# Shaping a nanobody against a CarD family regulator

The target, a CarD family transcriptional regulator from Anaeroplasma: MYNVGDIVIYTLYGICTIQEETMRVFNGADAKYFVLVPLSDAKTRITIPAENPIILSRLHTLMNQDEAKDIIERIPFLENMWIDNDNQRKRDFSDIVKSGDREKILQMMKSIYTHASTLKNKGRKLHVSDEQCMRDGEKLILDELSYVLGKDRLLLAEEIKLKFNIDKD

The starting nanobody: EVQLVESGGGVVQPGGSLRLSCVASRIIFNKNIVAWYRQTPGNQRDWLATITPAGVPIYADSVKGRFTVSRDNAKNTVYLQMNSLRPEDTALYYCRDANRGYWGQGTLVTVSS

This is the structural model for those sequences.
């Protein structure tokens, strides 16, 4: 499934290389591990169990150029997923960020952005947890899209926000 | 069927240079992320460099400053320019389509006096 040298995205560590594969003793048995190195910090080493299904579900290969362009063009069609219950929303958004699912992350970001506009009209601010999920989603999405497309992060952020405002009835 | 073909390997003296090429027979290749690896007998393949369709490169620390990856999307070709070669750079060199997982057959580089 994954190999040494693969370029992957792993949760909030962002874009990483799989630097090496190693064996470690875990609970008295040999287990395979990957060592990931983030592109943003070549001195950080992240060791993950290579055969754990939960950890593997948070690991993604990068999009190619066409997939990256396509997901941006689909943003106007993403439906609002805002949940009024704060505790349920916090859990759901946290799970979306951890999943690395780009379309769900963009849907979450669009929902937060839209809700923030509603609150601004009433003189209110976003909940701290929603602001954090927005920042986390921005990091994940912009890191990948900037890398794959070779585009400036600020220009991409502006393009995405413009598409959040497009109403596709 | 997609086939990746590396070329440009050979024998070179320490301090010398070689330029490797990786070309695909069919493509979507110019839309994909391409990576270079090398392998010595009995060892895992070492990742060297990766380049995006937009031409953004990333290098392993072991080759940074000596190796340059580039691409010509019109020719469906990715290059690895290797300078200041050392005997420890002797290996079989592979390219890989990182989005599709395809490997080439490899090209041999030998650095010896």
């Amino acid at each position: 499934m994954y190999n040494v040298g693969d370029i992957v995205i792993y949760t909030l560590y962002g874009i990483c290389t799989i630097q090496e594969e190693t064996m470690r003793v875990f609970n008295g048995a040999d287990a395979k591990y990957f060592v990931l190195v983030p592109l943003s910090d070549a001195k950080t080493r992240i060791t993950i169990p290579a055969e754990n299904p939960i950890i593997l579900s948070r690991l993604h290969t990068l999009m190619n150029q066409d997939e990256a362009k396509d997901i941006i063009e689909r943003i106007p069609f993403l439906e609002n997923m805002w949940i009024d219950n704060d505790n349920q929303r916090k859990r759901d958004f946290s799970d979306i960020v951890k999943s690395g699912d780009r379309e769900k992350i963009l849907q979450m970001m669009k929902s937060i952005y839209t809700h923030a506009s509603t609150l601004k009209n009433k003189g209110r601010k976003l909940h701290v947890s929603d602001e954090q999920c927005m920042r986390d989603g921005e990091k994940l999405i912009l890191d990948e899209l900037s890398y794959v497309l070779g585009k400036d992060r600020l220009l991409l952020a502006e393009e995405i926000k413009l598409k959040f405002n497009i109403d596709k009835d | 069927e997609v086939q990746l073909v590396e070329s440009g390997g050979g024998v070179v003296q320490p301090g010398g240079s070689l330029r490797l090429s990786c070309v695909a027979s069919r493509i979507i290749f110019n839309k994909n992320i391409v990576a270079w690896y090398r392998q010595t007998p009995g060892n895992q393949r070492d990742w060297l460099a990766t380049i995006t369709p937009a031409g953004v490169p990333i290098y392993a620390d072991s080759v940074k400053g000596r190796f340059t990856v580039s691409r010509d999307n019109a020719k469906n070709t990715v290059y690895l320019q290797m300078n200041s070669l050392r005997p420890e750079d002797t290996a079989l060199y592979y390219c890989r389509d990182a989005n599709r997982g395809y490997w080439g057959q490899g090209t041999l580089v030998t650095v010896s006096s």

The site spans target strands (G5, D6, I7, T17), loops (L39, L62, N64) and helices (Q65, D66, Y147, V148). Both chains are numbered sequentially, without an antibody scheme. All structures and binding outcomes here are computed, and none has been measured. Each variant is built on and compared with the working design, the best one so far.

## CDR2 and the target helix at Y147

Problem: Binder V56, in CDR2, rests against target Y147. Is the V56I variant predicted to hold the target more tightly?

Solution: Yes, its modeled grip is far tighter, and V56I enters the working design. I56 still meets Y147, while binder T52 gains a hydrogen bond to that residue's backbone, and binder P53 and I58 reach target V148 and I7, respectively. The extra carbon may seat the whole loop better, although binder Y37 loses its bond to target G5.

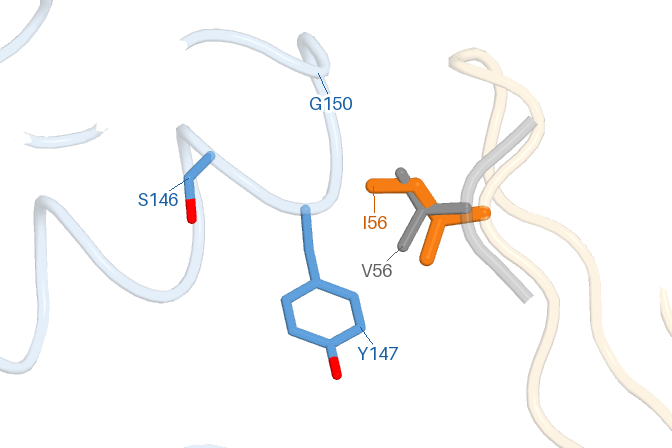
V56I beside target S146, Y147 and G150, with the old side chain gray, the new one orange and target residues blue. Only one of the repeated predictions is pictured each time, with dashes for its possible hydrogen bonds; a bond that most other predictions lack is treated as absent in the text.

Problem: Binder T52 lies against target Y147 and hydrogen-bonds to its backbone. Is predicted binding impaired by T52S?

Solution: Not at all; predicted binding is enhanced, and T52S is kept. S52 retains both contacts, and the backbones of binder S52 and I56 now bond to Y147. Removing a methyl group probably lets the loop settle closer while preserving the hydroxyl.

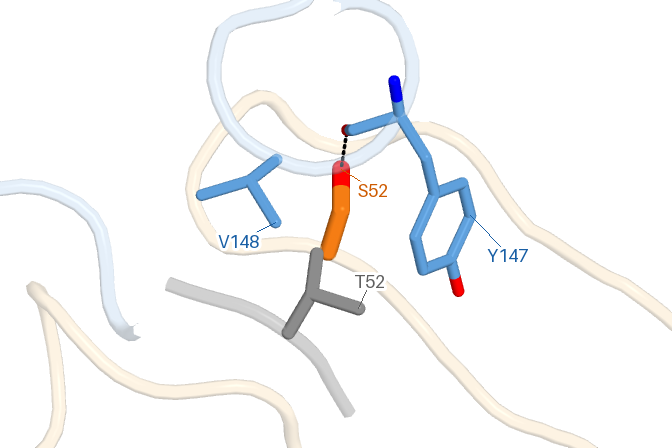
T52S with target Y147 and V148.

## Across the three CDRs

Problem: In CDR1, binder N32 bonds to target N64, and binder I33 touches target L62 and Y147. CDR2's P53 meets target Q65 and V148. Is N32T+I33L+P53Q a predicted gain or loss?

Solution: A large predicted loss. The model finds no reliable placement for the nanobody. Replacing proline may loosen CDR2, but no single mutation can be blamed.

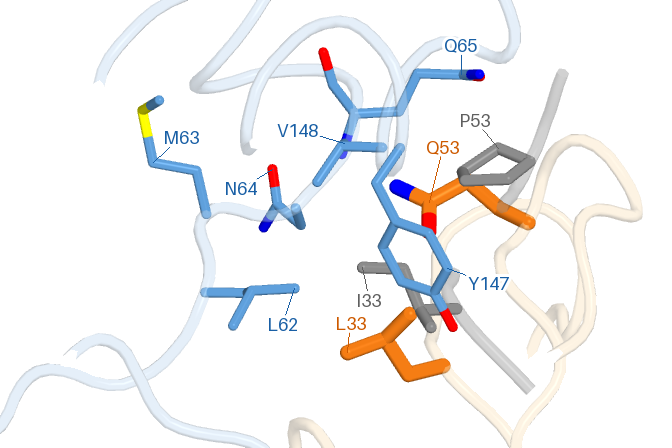
P53Q and I33L near target L62 to Q65, Y147 and V148.

Problem: Binder S52 and I56 engage target Y147, while N99 in CDR3 bonds to the backbone of target L62 and leans on N64. Is S52R+I56T+N99F expected to hold on more tightly?

Solution: No, its predicted grip loosens greatly. No trustworthy complex emerges. Bulky residues at two small polar positions could crowd the interface, though their effects cannot be separated from that of I56T.

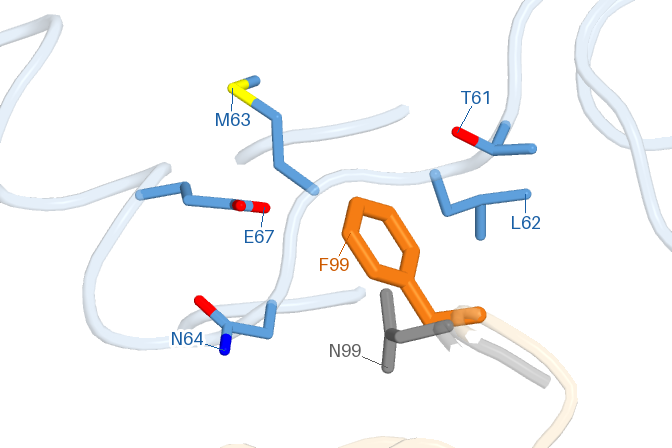
N99F, with the variant laid onto the earlier design's pose, near target T61 to N64 and E67.

Problem: Binder K31 shares a backbone hydrogen bond with target Q65 and a salt bridge with D66. Binder A54 only grazes target V148 to G150, as binder A98 does target I7. Is predicted binding impaired by K31S+A54G+A98Q?

Solution: No, it is enhanced in the model, and all three mutations are carried forward. S31 keeps the backbone bond and hydrogen-bonds to target D66. G54 bonds backbone to backbone with target V148, and Q98 lies along target D6 and I7, bonding to the latter's backbone. Glycine's flexibility and glutamine's reach plausibly allow these bonds, but the credit belongs to the set.

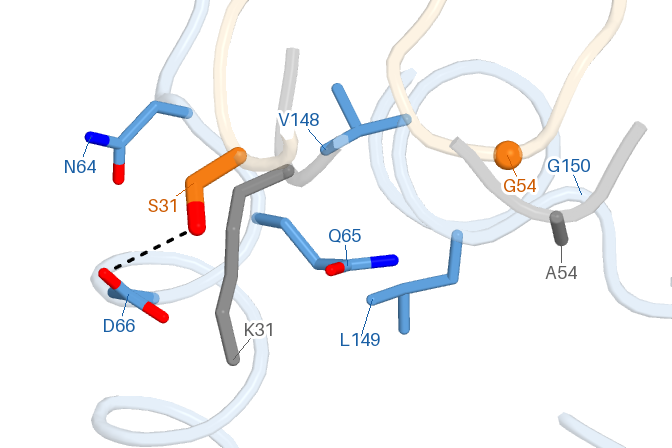
K31S and A54G with target N64 to D66 and V148 to G150.

## The target strands and neighboring loops

Problem: Binder I58, in CDR2, nestles among target I7, T17, L39 and Y147. Would you expect I58F to be a gain or a loss for binding?

Solution: A predicted loss. F58 keeps target L39 and Y147 but gives up I7 and T17. A flat ring apparently fits this patch less well than a branched chain.

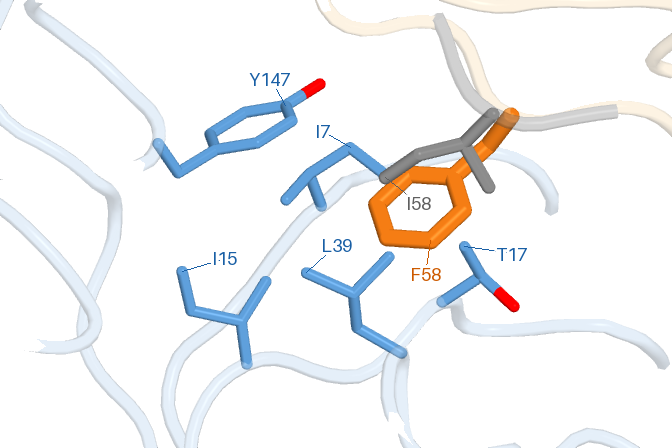
I58F among target I7, I15, T17, L39 and Y147.

Problem: Binder N30 (CDR1) and I51 (CDR2) just brush target Q65 and Y147, respectively, while binder N99 engages target L62 and N64. Does N30A+I51N+N99H tighten the modeled grip?

Solution: No, the modeled grip is much looser. H99 still touches target N64 but lacks the bond to L62, N51 has no stable contact, and A30 remains marginal. Binder S52 and G54 also lose their bonds to the target backbone. Position 51 usually faces a nanobody's core, so a polar residue there may unsettle CDR2, adding to the lost CDR3 bond.

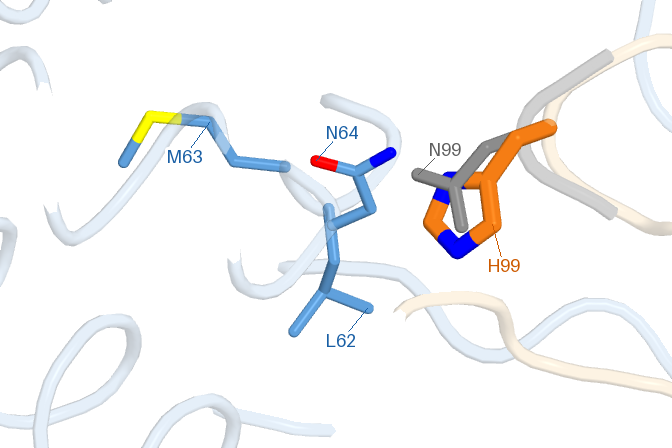
N99H with target L62, M63 and N64.

Problem: Binder N32 bonds to target N64, binder I51 skims target Y147, and CDR3's R96 forms a salt bridge with target D6. Is predicted binding impaired by N32S+I51L+R96K?

Solution: Yes, it is predicted to suffer. K96 keeps the salt bridge and L51 stays peripheral, but S32 loses hold of target N64, and binder S31 no longer bonds to target D66. Serine may be too short at 32, although this variant does not isolate it.

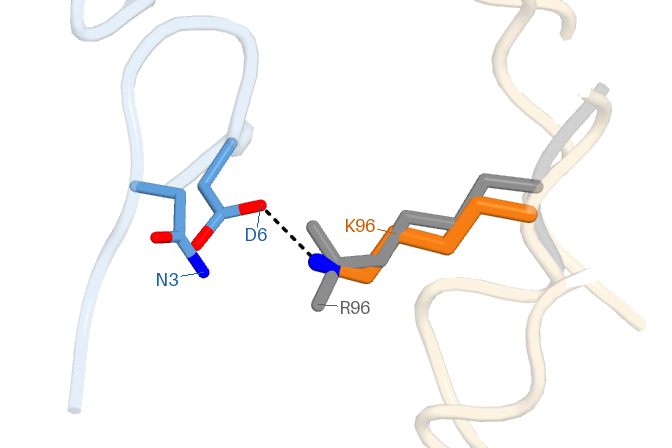
R96K with target N3 and D6.

Problem: Binder Q98 lies along target D6 and I7 and bonds to the I7 backbone. Is Q98K a gain or a loss in the model?

Solution: A loss of predicted binding. K98 forms a salt bridge with target D6, but glutamine's contacts vanish, as does binder R96's bridge to D6. The lysine seems to compete for a charge that already has a partner.

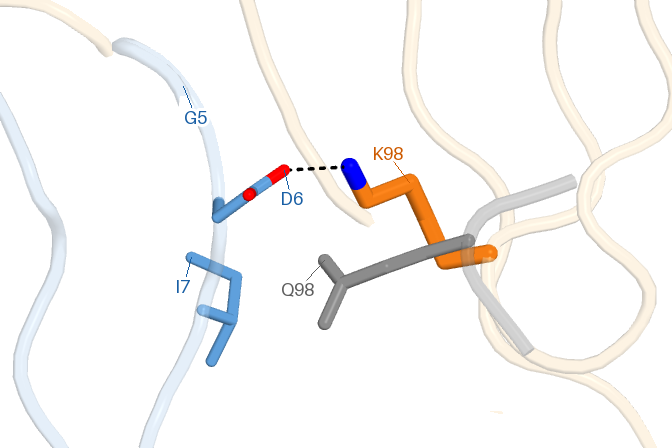
Q98K with target G5, D6 and I7.

## Beside the target helices

Problem: Binder I56 sits against target Y147 and G150. Is I56Y predicted to hold on more tightly?

Solution: No, its computed grip is far weaker. Y56 touches the same two residues, so the contacts do not explain the drop. The position may prefer a compact aliphatic shape.

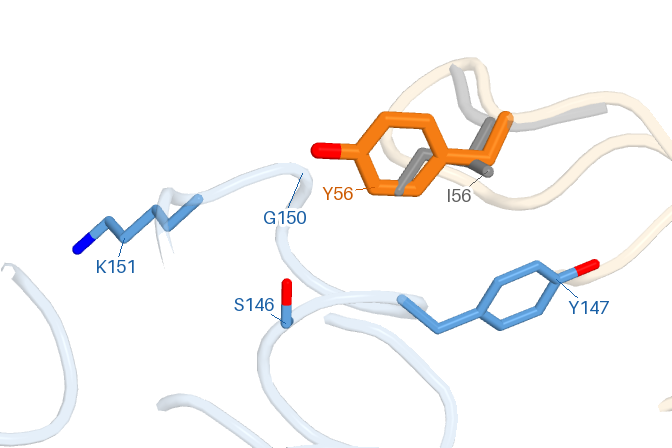
I56Y with target S146, Y147, G150 and K151.

Problem: Binder N30 makes only glancing contact with target Q65. Is predicted binding impaired by N30T?

Solution: No, it is roughly preserved in the model, and the working design keeps N30. T30 is just as marginal, suggesting that this side chain contributes little.

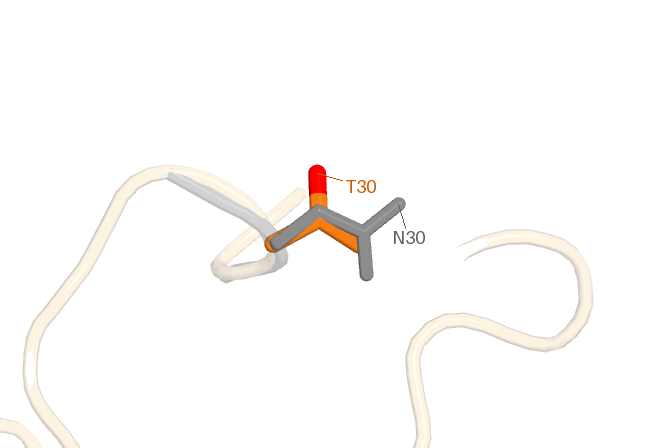
N30T, with no target residue near enough to draw.

## Around target I7, N64 and Y147

Problem: Binder T50, at the start of CDR2, touches target I7. Would you call T50L a predicted gain or loss?

Solution: Neither; the prediction is a wash, and T50 stays. L50 still meets I7, and binder Y37 gains contact with target G5, but binder Q98 loses its contact with target D6 and its bond to I7. These changes may cancel out.

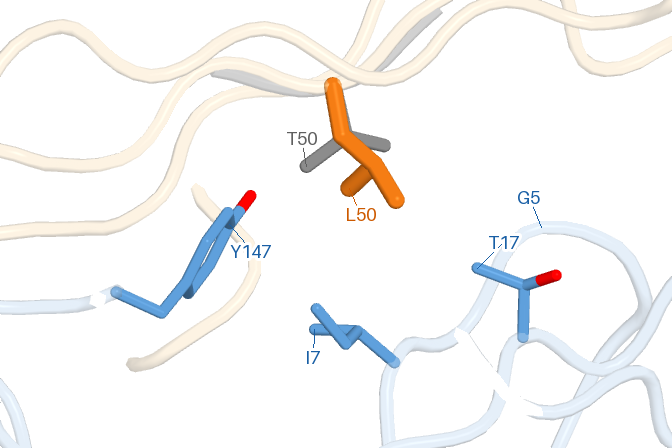
T50L with target G5, I7, T17 and Y147.

Problem: Binder N99 bonds to the backbone of target L62 and rests on N64. Is N99G expected to grip more tightly?

Solution: No, its predicted grip slackens sharply. G99 makes no lasting contact, and binder N32 also loses its bond to target N64. Added packing by binder I33 does not compensate, suggesting that the asparagine anchors this part of the interface.

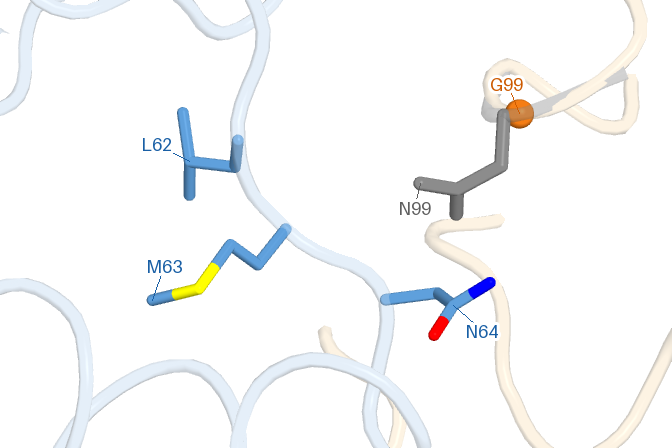
N99G with target L62, M63 and N64.

Problem: Binder S31 bonds to target D66 and the backbone of Q65. Is predicted binding impaired by S31R?

Solution: Yes, severely, according to the model. The nanobody docks differently, with R31 against target G150, K151 and D152 and salt-bridged to D152. Lysine occupies position 31 in the starting pose, so positive charge alone is an unlikely cause; arginine's larger head may favor the other arrangement.

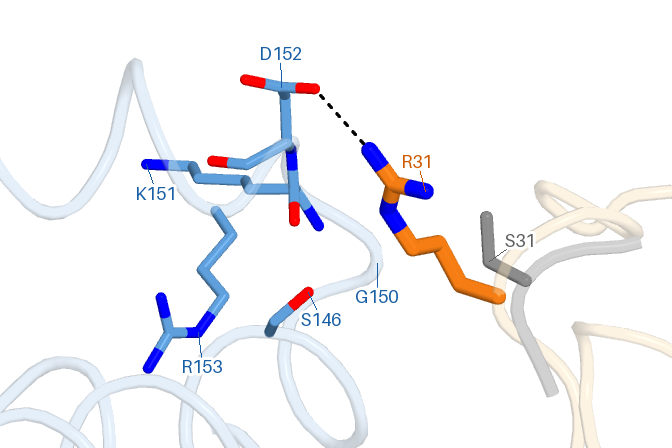
S31R, with the old binder laid onto the variant's pose, near target S146 and G150 to R153.

Problem: Binder T50 touches target I7, binder I56 meets target Y147 and G150, and binder R96 pairs with target D6. Is T50G+I56E+R96L a predicted gain or loss?

Solution: A heavy predicted loss. The model cannot place the nanobody with confidence. Removing a side chain, charging a hydrophobic contact and deleting a salt bridge could each contribute.

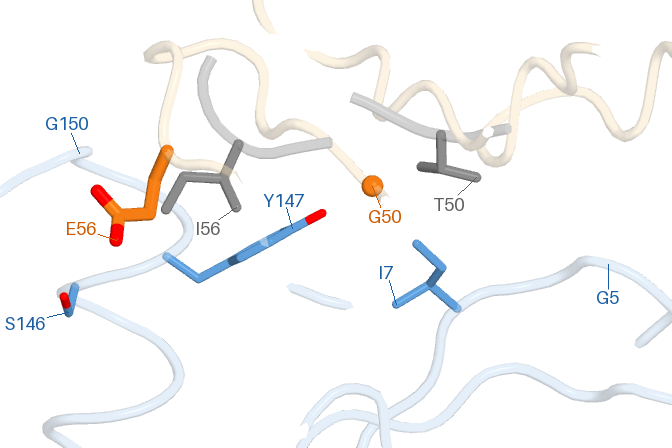
I56E and T50G with target G5, I7, S146, Y147 and G150.

## The whole interface

The best design overall carries K31S+T52S+A54G+V56I+A98Q. It is predicted to bind far better than the start, with a confidently modeled interface.

Its sequence: EVQLVESGGGVVQPGGSLRLSCVASRIIFNSNIVAWYRQTPGNQRDWLATISPGGIPIYADSVKGRFTVSRDNAKNTVYLQMNSLRPEDTALYYCRDQNRGYWGQGTLVTVSS

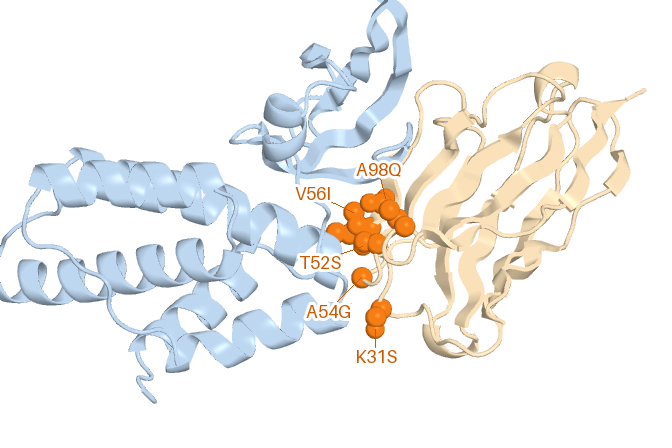
The final complex, with the target pale blue, the binder pale orange and side chains that differ from the start as orange spheres.

Around target Y147 and V148, the predictions favor a compact CDR2: serine at 52 to bond to the target backbone, and isoleucine at 56 and 58 for packing. Binder P53 and G54 also meet this helix, though neither is tested alone.

Along target L62 to D66, they favor neutral hydrogen-bonding residues, most clearly binder N99, with S31 and N32 supported mainly by combined mutations. At target D6 and I7, they favor one positive charge, binder R96, beside a neutral Q98. Binder positions 30 and 50 tolerate threonine and leucine, respectively.

The predictions argue against aromatic rings at binder 56 or 58, arginine at 31, a competing lysine at 98, and giving up the amide at 99.